The target is an HTH lysR-type domain-containing protein from Phyllobacteriaceae.

Target sequence: MDMIEAMKVAVAVARHNSFSSASRDLRLSAASVSRIVADLEADLGVRLFNRTTRQINLTDAGMEFVQKSTCLLEELDLMRSAVRERHDTPAASSTSPA

Starting antibody Fv, with each chain numbered sequentially: VH: QVQLVQSGAEVKKPGSSVKVSCKASGYIVTFLDIHWVRQAPGQGLEWMGWITLESGFTQYNEKFKGRVTITADKSTSTAYMELSSLRSEDTAVYYCARLEPFFGYWGQGTTVTVSS VL: DIQMTQSPSSLSASVGDRVTITCKASQNVNKNLAWYQQKPGKAPKSLISSATRLQSGVPSRFSGSGSGTDFTLTISSLQPEDFATYFCQQQRNLPWTFGQGTKVEIK

Predicted structure:
């Protein structure tokens, strides 16, 4: 399972309150979005979304997962930008041994 | 961390259009949404719509349907809001923001004045 | 549209006071409710998400409670920097709507 894809899908579903709206945004089929969420829930051993109503609702675990996933995805994106910025600038790149 | 930086104040005539920009100072995660919210002088806040930067997916407040267009340029991490057929009641501060449930941060606001 | 009604519209308080602001939704919004702080001439600042989740960097004197239609923002010991206007917002149904605001003034 691609955990980064699963996190992105869960975050999009939460934002839209809708599997179908999220699938259009992600450019995935609704079936794929539903399967990715189901696989994620199985991997975690908890339900992230309540599907017993017309609208999708986050469970308490779902709220925590989405909040933490958003933080992680943002940090990943910032890391990628920092690496790209360092190598796109013609000036000497800064190398720091950690 | 990430900052949202908006274009400068605008003075417009009734019937014209305005286009406000919102650039991520730094890099914004491209699957995240940018919301547009306005506030008329001495008034509350009014949600106008959102865009997902990566896909260009949009949702609008029906109140503005036909007058508002929200777009994005993924390569520059910039969102735009264009409001057409301006009226005096469109005089407001226009904010771009990242809203719930993820992170709450707001641009500095863009004052749009519509005067006849 | 879901109407969000805040009470009171304004209040006067002293430093150290416990302040309670309520927000009522015209329909069930579950826990899809946020609180914002706005100072004059400034953009709003996010305080609380999902009715009860304190945003990073927000002091622990702020707390949110409620679910469904009735929500409360509490400031346990008011500080000088807390004099501002506070807004609630529902994010359950489009269009997302804000309360009319509650102005907290120095007594």

All structures and binding outcomes here are computed predictions, and none has been measured experimentally.

The first variant carries heavy-chain Thr52→Ile in CDR-H2, where the threonine rests against target Asp25 and hydrogen-bonds to it. The replacement is predicted to be severely damaging, and the starting design is kept. No reliable bound arrangement emerges. Isoleucine has no hydroxyl, so it probably leaves the target's carboxylate facing a larger, nonpolar group.

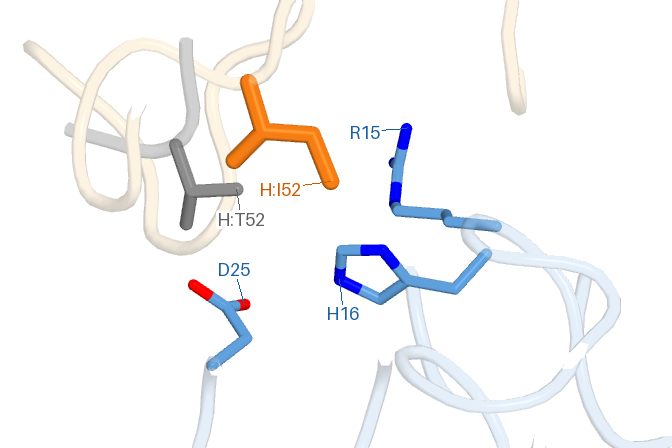
Heavy-chain Thr52→Ile beside target Arg15, His16 and Asp25, with the old side chain gray, the new one orange and target residues blue. Only one of the repeated predictions is pictured each time, with dashes for its possible hydrogen bonds; the text counts only contacts that most of the models share.

Heavy-chain Phe102→Tyr alters a CDR-H3 ring that lies against target Val11, Val66 and Thr70. This is predicted to be highly damaging, and the antibody can no longer be placed with confidence. The only addition is a hydroxyl, which may be hard to accommodate on this largely nonpolar helical surface.

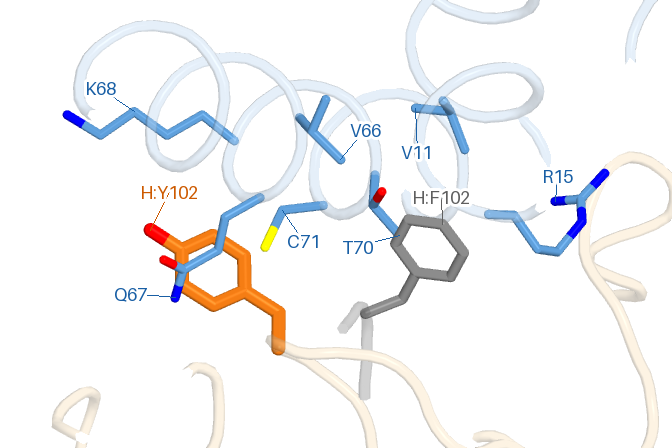
Heavy-chain Phe102→Tyr, overlaid on the earlier pose, near target Val11, Val66 and Thr70.

In CDR-H2, heavy-chain Ser55→Val replaces a serine that hydrogen-bonds to the side chain and backbone of target Asp25, while its own backbone bonds to target Arg27. The predicted effect is strongly damaging, with no dependable model of the complex. Valine lacks the hydroxyl, and its branched shape may crowd this close polar contact.

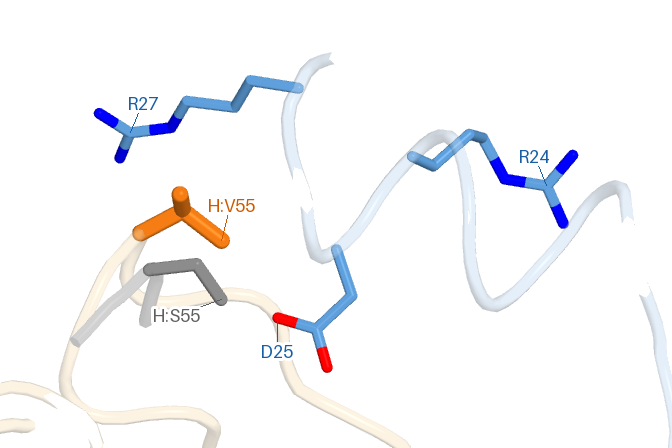
Heavy-chain Ser55→Val, overlaid on the earlier pose, with target Arg24, Asp25 and Arg27.

Heavy-chain Leu32→Phe changes a CDR-H1 residue that makes no consistent contact with the target. It is predicted to be very damaging, leaving the binding geometry uncertain. Direct contacts do not explain this; the larger ring might displace neighbouring loop residues that do reach the target.

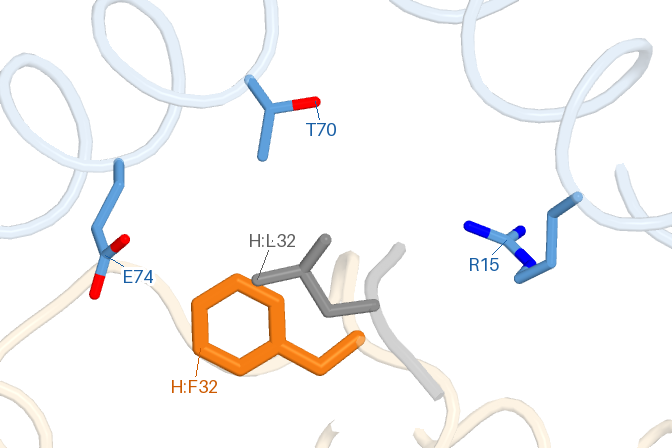
Heavy-chain Leu32→Phe, superimposed on the earlier pose, with target Arg15, Thr70 and Glu74.

The next variant, heavy-chain Ser55→Asp, returns to the serine that bonds with target Asp25 and Arg27. Aspartate is predicted to be severely damaging, and no trustworthy complex results. Although polar, it cannot ordinarily donate a side-chain hydrogen bond as serine does, and its negative charge would be expected to repel target Asp25.

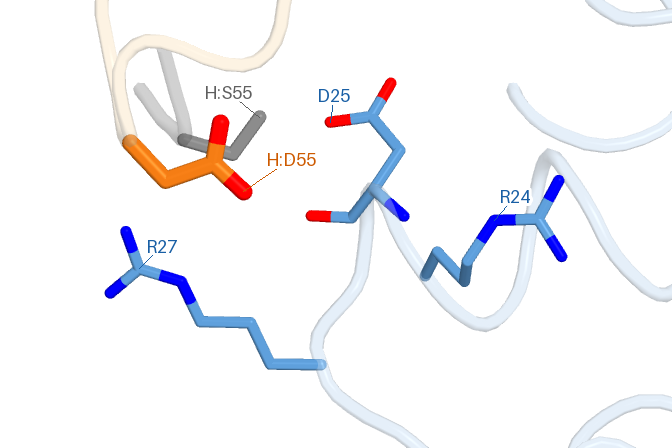
Heavy-chain Ser55→Asp, overlaid on the earlier pose, beside target Arg24, Asp25 and Arg27.

Light-chain Lys31→Phe, in CDR-L1, replaces a lysine that leans on target Met63. The change is predicted to be highly damaging, and the antibody's position becomes uncertain. Aromatic rings often pair well with methionine, so the original contact offers little explanation. The site may need lysine's flexibility or its charge.

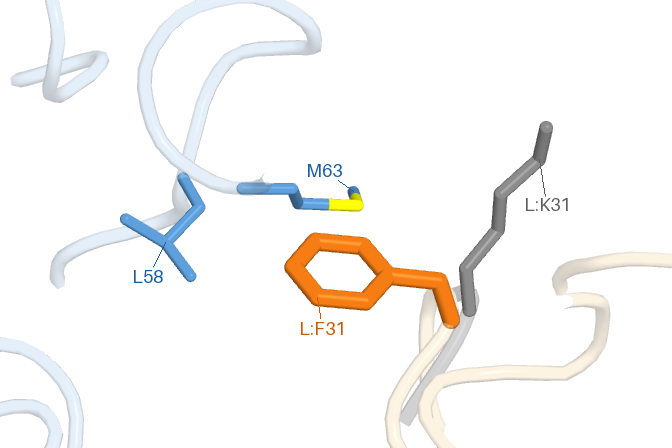
Light-chain Lys31→Phe, superimposed on the earlier pose, near target Leu58 and Met63.

Heavy-chain Ser55→Arg puts a long, positive side chain in place of the serine beside target Asp25 and Arg27. It is predicted to be strongly damaging, again without a reliable complex. Arginine could in principle pair with target Asp25, but nonpolar, negative and positive replacements have all fared badly. The likely requirement is a small side chain with a hydroxyl at just this distance.

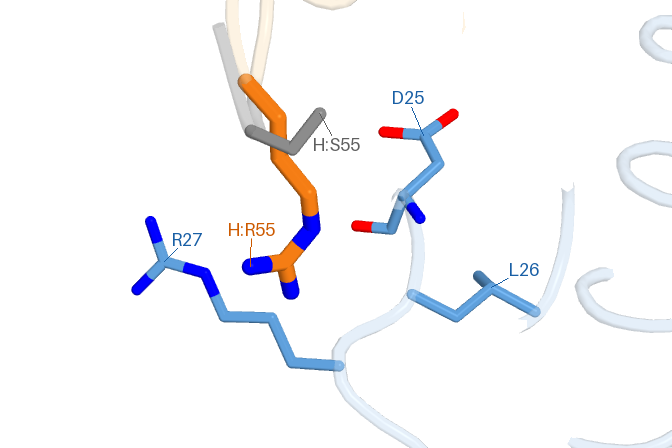
Heavy-chain Ser55→Arg with target Asp25, Leu26 and Arg27.

One variant combines heavy-chain Phe57→Ser and Phe102→Glu. The first ring, in CDR-H2, covers target His16, Arg24 and Asp25, and the second meets target Val11, Val66 and Thr70. Together the replacements are predicted to be severely damaging, so the starting sequence remains the best design so far. No convincing bound arrangement is found. Loss of aromatic surface and a charge on a nonpolar patch are both plausible causes, and their effects cannot be separated here.

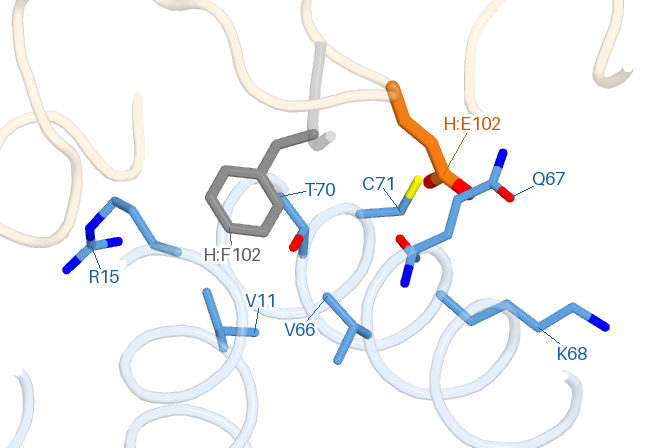
Heavy-chain Phe102→Glu, overlaid on the earlier pose, near target Val11, Val66 and Thr70.

Heavy-chain Phe57→Tyr adds a hydroxyl to the ring over target His16, Arg24 and Asp25. This replacement is predicted to be advantageous, and the variant becomes the best design so far. Tyrosine touches the same residues, while heavy-chain Phe102 loses contact with target Thr70. No new hydrogen bond accounts for the gain, though a ring with a polar edge may better suit these polar surroundings.

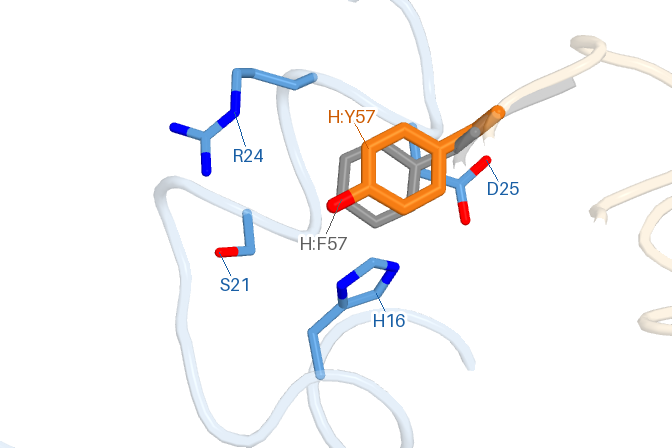
Heavy-chain Phe57→Tyr among target His16, Ser21, Arg24 and Asp25.

On that background, light-chain Ser50→Trp enlarges a CDR-L2 residue that only grazes target Met63. The predicted effect is advantageous, and the tryptophan is carried forward. Its indole lies against target Leu58 and Met63, probably covering a hydrophobic patch that serine is too small to use.

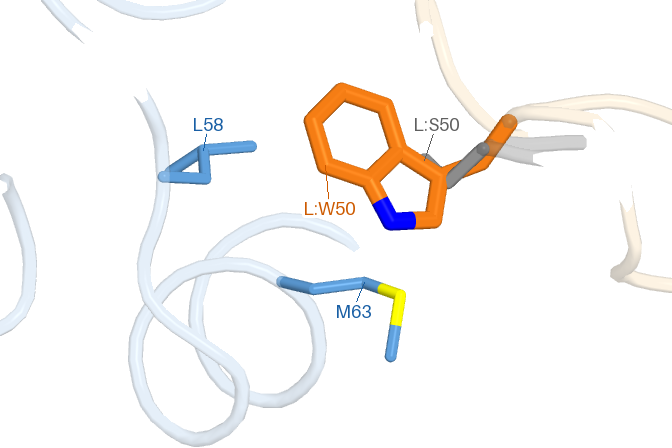
Light-chain Ser50→Trp beside target Leu58 and Met63.

Heavy-chain Gly26→Leu and Leu32→Asp come together in CDR-H1, where neither original residue keeps steady contact with the target. The pair is predicted to be very damaging and is dropped. The complex is too uncertain for contacts to explain why. Losing glycine's backbone freedom or putting a charge in leucine's place could each distort the loop.

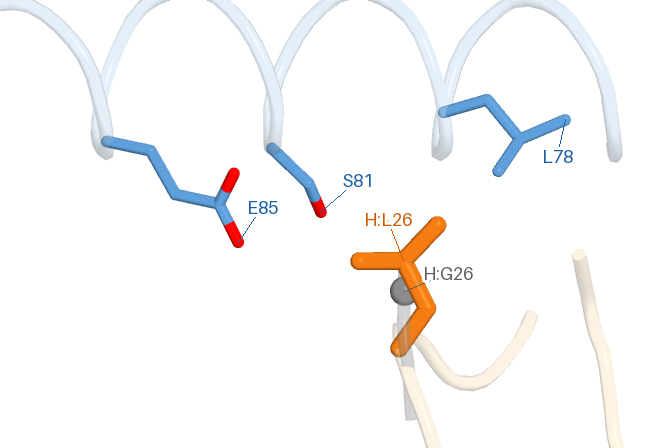
Heavy-chain Gly26→Leu with target Leu78, Ser81 and Glu85.

Heavy-chain Tyr57→Asn removes the ring that spans target His16, Arg24 and Asp25. Relative to the best design so far, this is predicted to be strongly damaging. Asparagine forms a hydrogen bond to target Asp25 but gives up the ring's packing. Broad aromatic contact appears to be worth much more here than the added polar bond, and tyrosine stays.

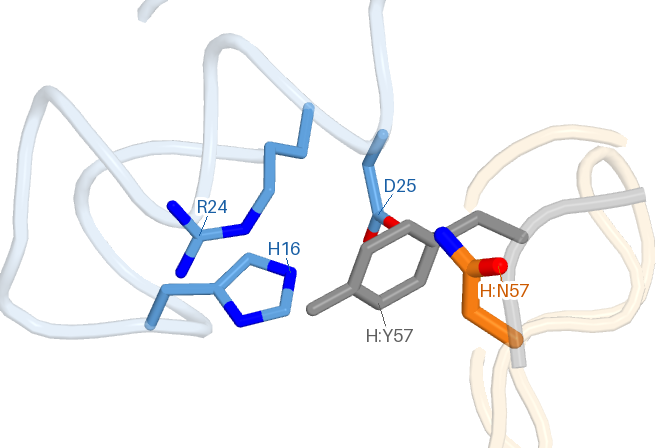
Heavy-chain Tyr57→Asn beside target His16, Arg24 and Asp25.

The next variant pairs heavy-chain Glu100→Phe in CDR-H3 with light-chain Asn30→Trp in CDR-L1. The glutamate forms a salt bridge with target Arg15, and the asparagine hydrogen-bonds to target Asn57. The combination is predicted to be advantageous, and both replacements enter the best design so far.

Heavy-chain Phe100 nestles among target Ala14, Arg15, Met63 and Val66. Light-chain Trp30 lies along target Gln55 and Asn57, keeping a hydrogen bond to the latter. Elsewhere, heavy-chain Phe31 reaches target Thr70, and heavy-chain Pro101 gains packing and a backbone hydrogen bond with target Gln67. Heavy-chain Phe102 and light-chain Arg53 lose contact with target Met63, and heavy-chain Tyr105 loses a hydrogen bond to target Glu74. The added aromatic packing plausibly outweighs these losses and the missing salt bridge, but neither replacement can be credited alone.

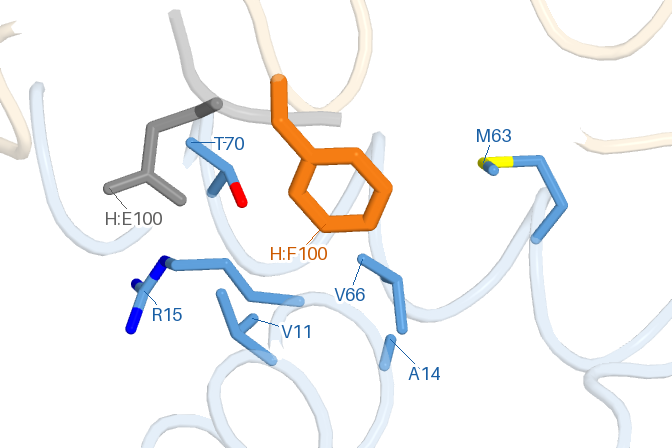
Heavy-chain Glu100→Phe among target Ala14, Arg15, Met63 and Val66.

Light-chain Arg92→Asp reverses a charge in CDR-L3. The arginine rests on target Asn17 and hydrogen-bonds to target Asn17, Asn57 and the backbone of Ile56. The replacement is predicted to be damaging, though less so than the earlier setbacks, and is not kept. Aspartate bonds only through its backbone, to target Asn17 and Gln55, and is probably too short and too poor a donor to rebuild the network. Heavy-chain Tyr27, Thr52 and Ser55 also lose hydrogen bonds to target Glu74, Asp25 and Arg27, respectively, while heavy-chain Phe102 regains target Met63.

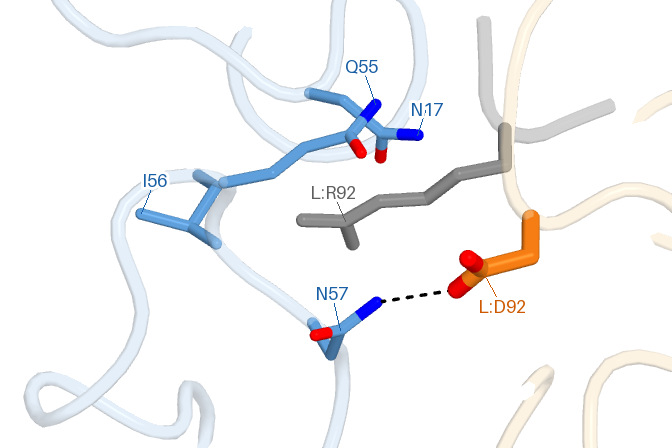
Light-chain Arg92→Asp with target Asn17, Gln55, Ile56 and Asn57.

Heavy-chain Phe103→Leu in CDR-H3 is combined with light-chain Arg53→Ser in CDR-L2. The phenylalanine touches target Thr70, and the arginine lies against target Glu64 and Gln67, hydrogen-bonding to the latter. The pair is predicted to be tolerated, with essentially no change, and is not carried forward. Neither new residue contacts the target consistently, which suggests that the original contacts contribute little in this background.

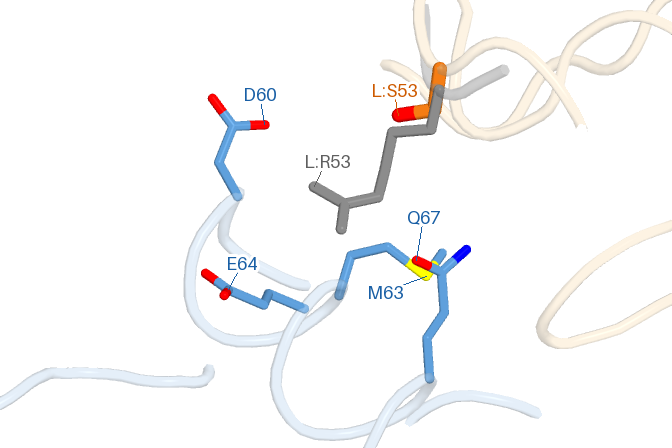
Light-chain Arg53→Ser near target Asp60, Met63, Glu64 and Gln67.

Heavy-chain Gly26→Arg adds a side chain at a CDR-H1 position with no lasting target contact. It is predicted to be tolerated but brings no gain, so glycine stays. Arginine merely brushes target Leu78. Glycine thus seems dispensable, which points toward heavy-chain Leu32→Asp as the problem in the earlier pair, without proving it.

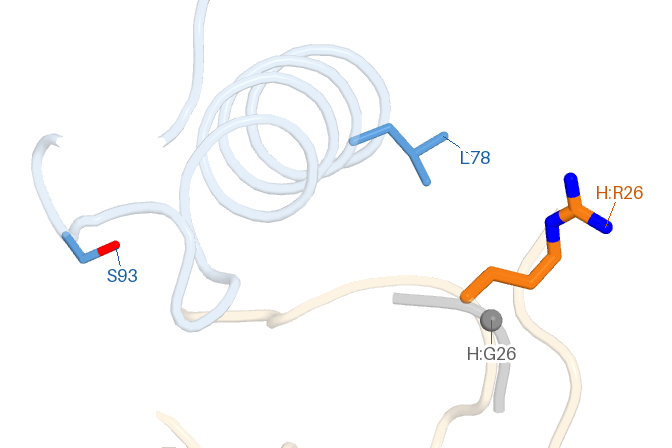
Heavy-chain Gly26→Arg with target Leu78 and Ser93.

Also in CDR-H1, heavy-chain Phe31→Tyr modifies a ring that sits against target Thr70 and Leu73. The predicted effect is neutral, and phenylalanine is retained. Tyrosine keeps target Leu73 and trades target Thr70 for Lys8 and Asp77. With nonpolar and charged neighbours both in reach, the two rings may find comparable contacts.

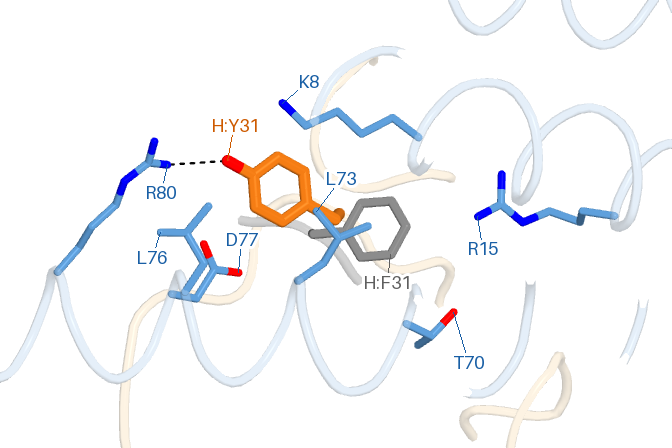
Heavy-chain Phe31→Tyr among target Lys8, Thr70, Leu73 and Asp77.

Heavy-chain Ile28→Gln replaces a CDR-H1 residue in faint contact with target Asp77 and Ser81. Glutamine is predicted to be tolerated, leaving the best design so far unchanged. It skims the same residues and target Arg84, while heavy-chain Tyr27 loses its hydrogen bond to target Glu74. The position is probably too peripheral for this change in polarity to matter.

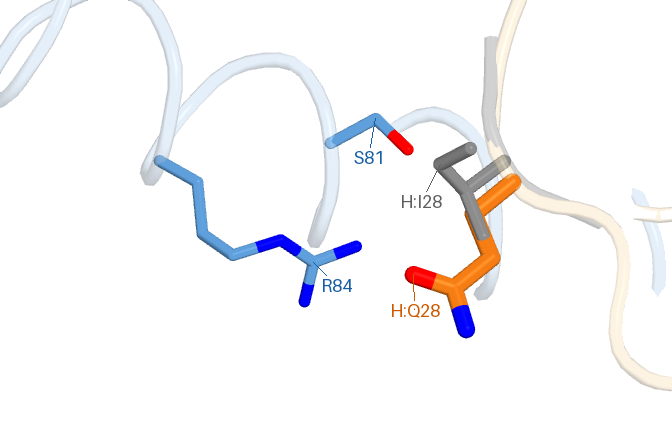
Heavy-chain Ile28→Gln near target Ser81 and Arg84.

The best design overall carries heavy-chain Phe57→Tyr and Glu100→Phe with light-chain Asn30→Trp and Ser50→Trp. Together these are predicted to be strongly advantageous over the start, and the interface is modelled with confidence.

Final design: VH: QVQLVQSGAEVKKPGSSVKVSCKASGYIVTFLDIHWVRQAPGQGLEWMGWITLESGYTQYNEKFKGRVTITADKSTSTAYMELSSLRSEDTAVYYCARLFPFFGYWGQGTTVTVSS VL: DIQMTQSPSSLSASVGDRVTITCKASQNVWKNLAWYQQKPGKAPKSLISWATRLQSGVPSRFSGSGSGTDFTLTISSLQPEDFATYFCQQQRNLPWTFGQGTKVEIK

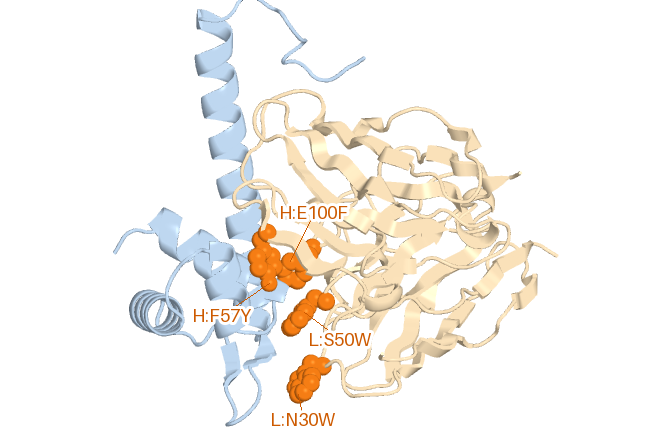
The whole final complex, with the target pale blue, the binder pale orange and side chains that differ from the start as orange spheres.

Against this target, the predictions favor broad aromatic packing around a set of precise polar contacts. Heavy-chain position 57 calls for a ring, preferably tyrosine, over target His16, Arg24 and Asp25, and light-chain position 50 benefits from tryptophan against target Leu58 and Met63. Heavy-chain Phe100, beside target Ala14, Arg15, Met63 and Val66, and light-chain Trp30, along target Gln55 and Asn57, are favored as a pair.

The predictions also favor keeping the small hydroxyl side chains of heavy-chain Thr52 and Ser55 at target Asp25, and the long hydrogen-bond donor light-chain Arg92 at target Asn17, Ile56 and Asn57. Light-chain Lys31 is preferred over phenylalanine and forms a salt bridge with target Asp60 in the final model. Heavy-chain Asp33 and Arg98 form salt bridges with target Arg15 and Glu74, respectively, although no variant tests them.

The changes to avoid, by these predictions, are a nonpolar residue at heavy-chain position 52, bulk or charge at 55, loss of the ring at 57, and an acid at light-chain position 92. Heavy-chain Phe102 is best left nonpolar, at least as tested in the starting design, and heavy-chain Leu32 is best preserved despite its lack of steady target contact. The tolerated replacements at heavy-chain positions 26, 28, 31 and 103 and light-chain position 53 suggest some room for variation, with no predicted gain in binding.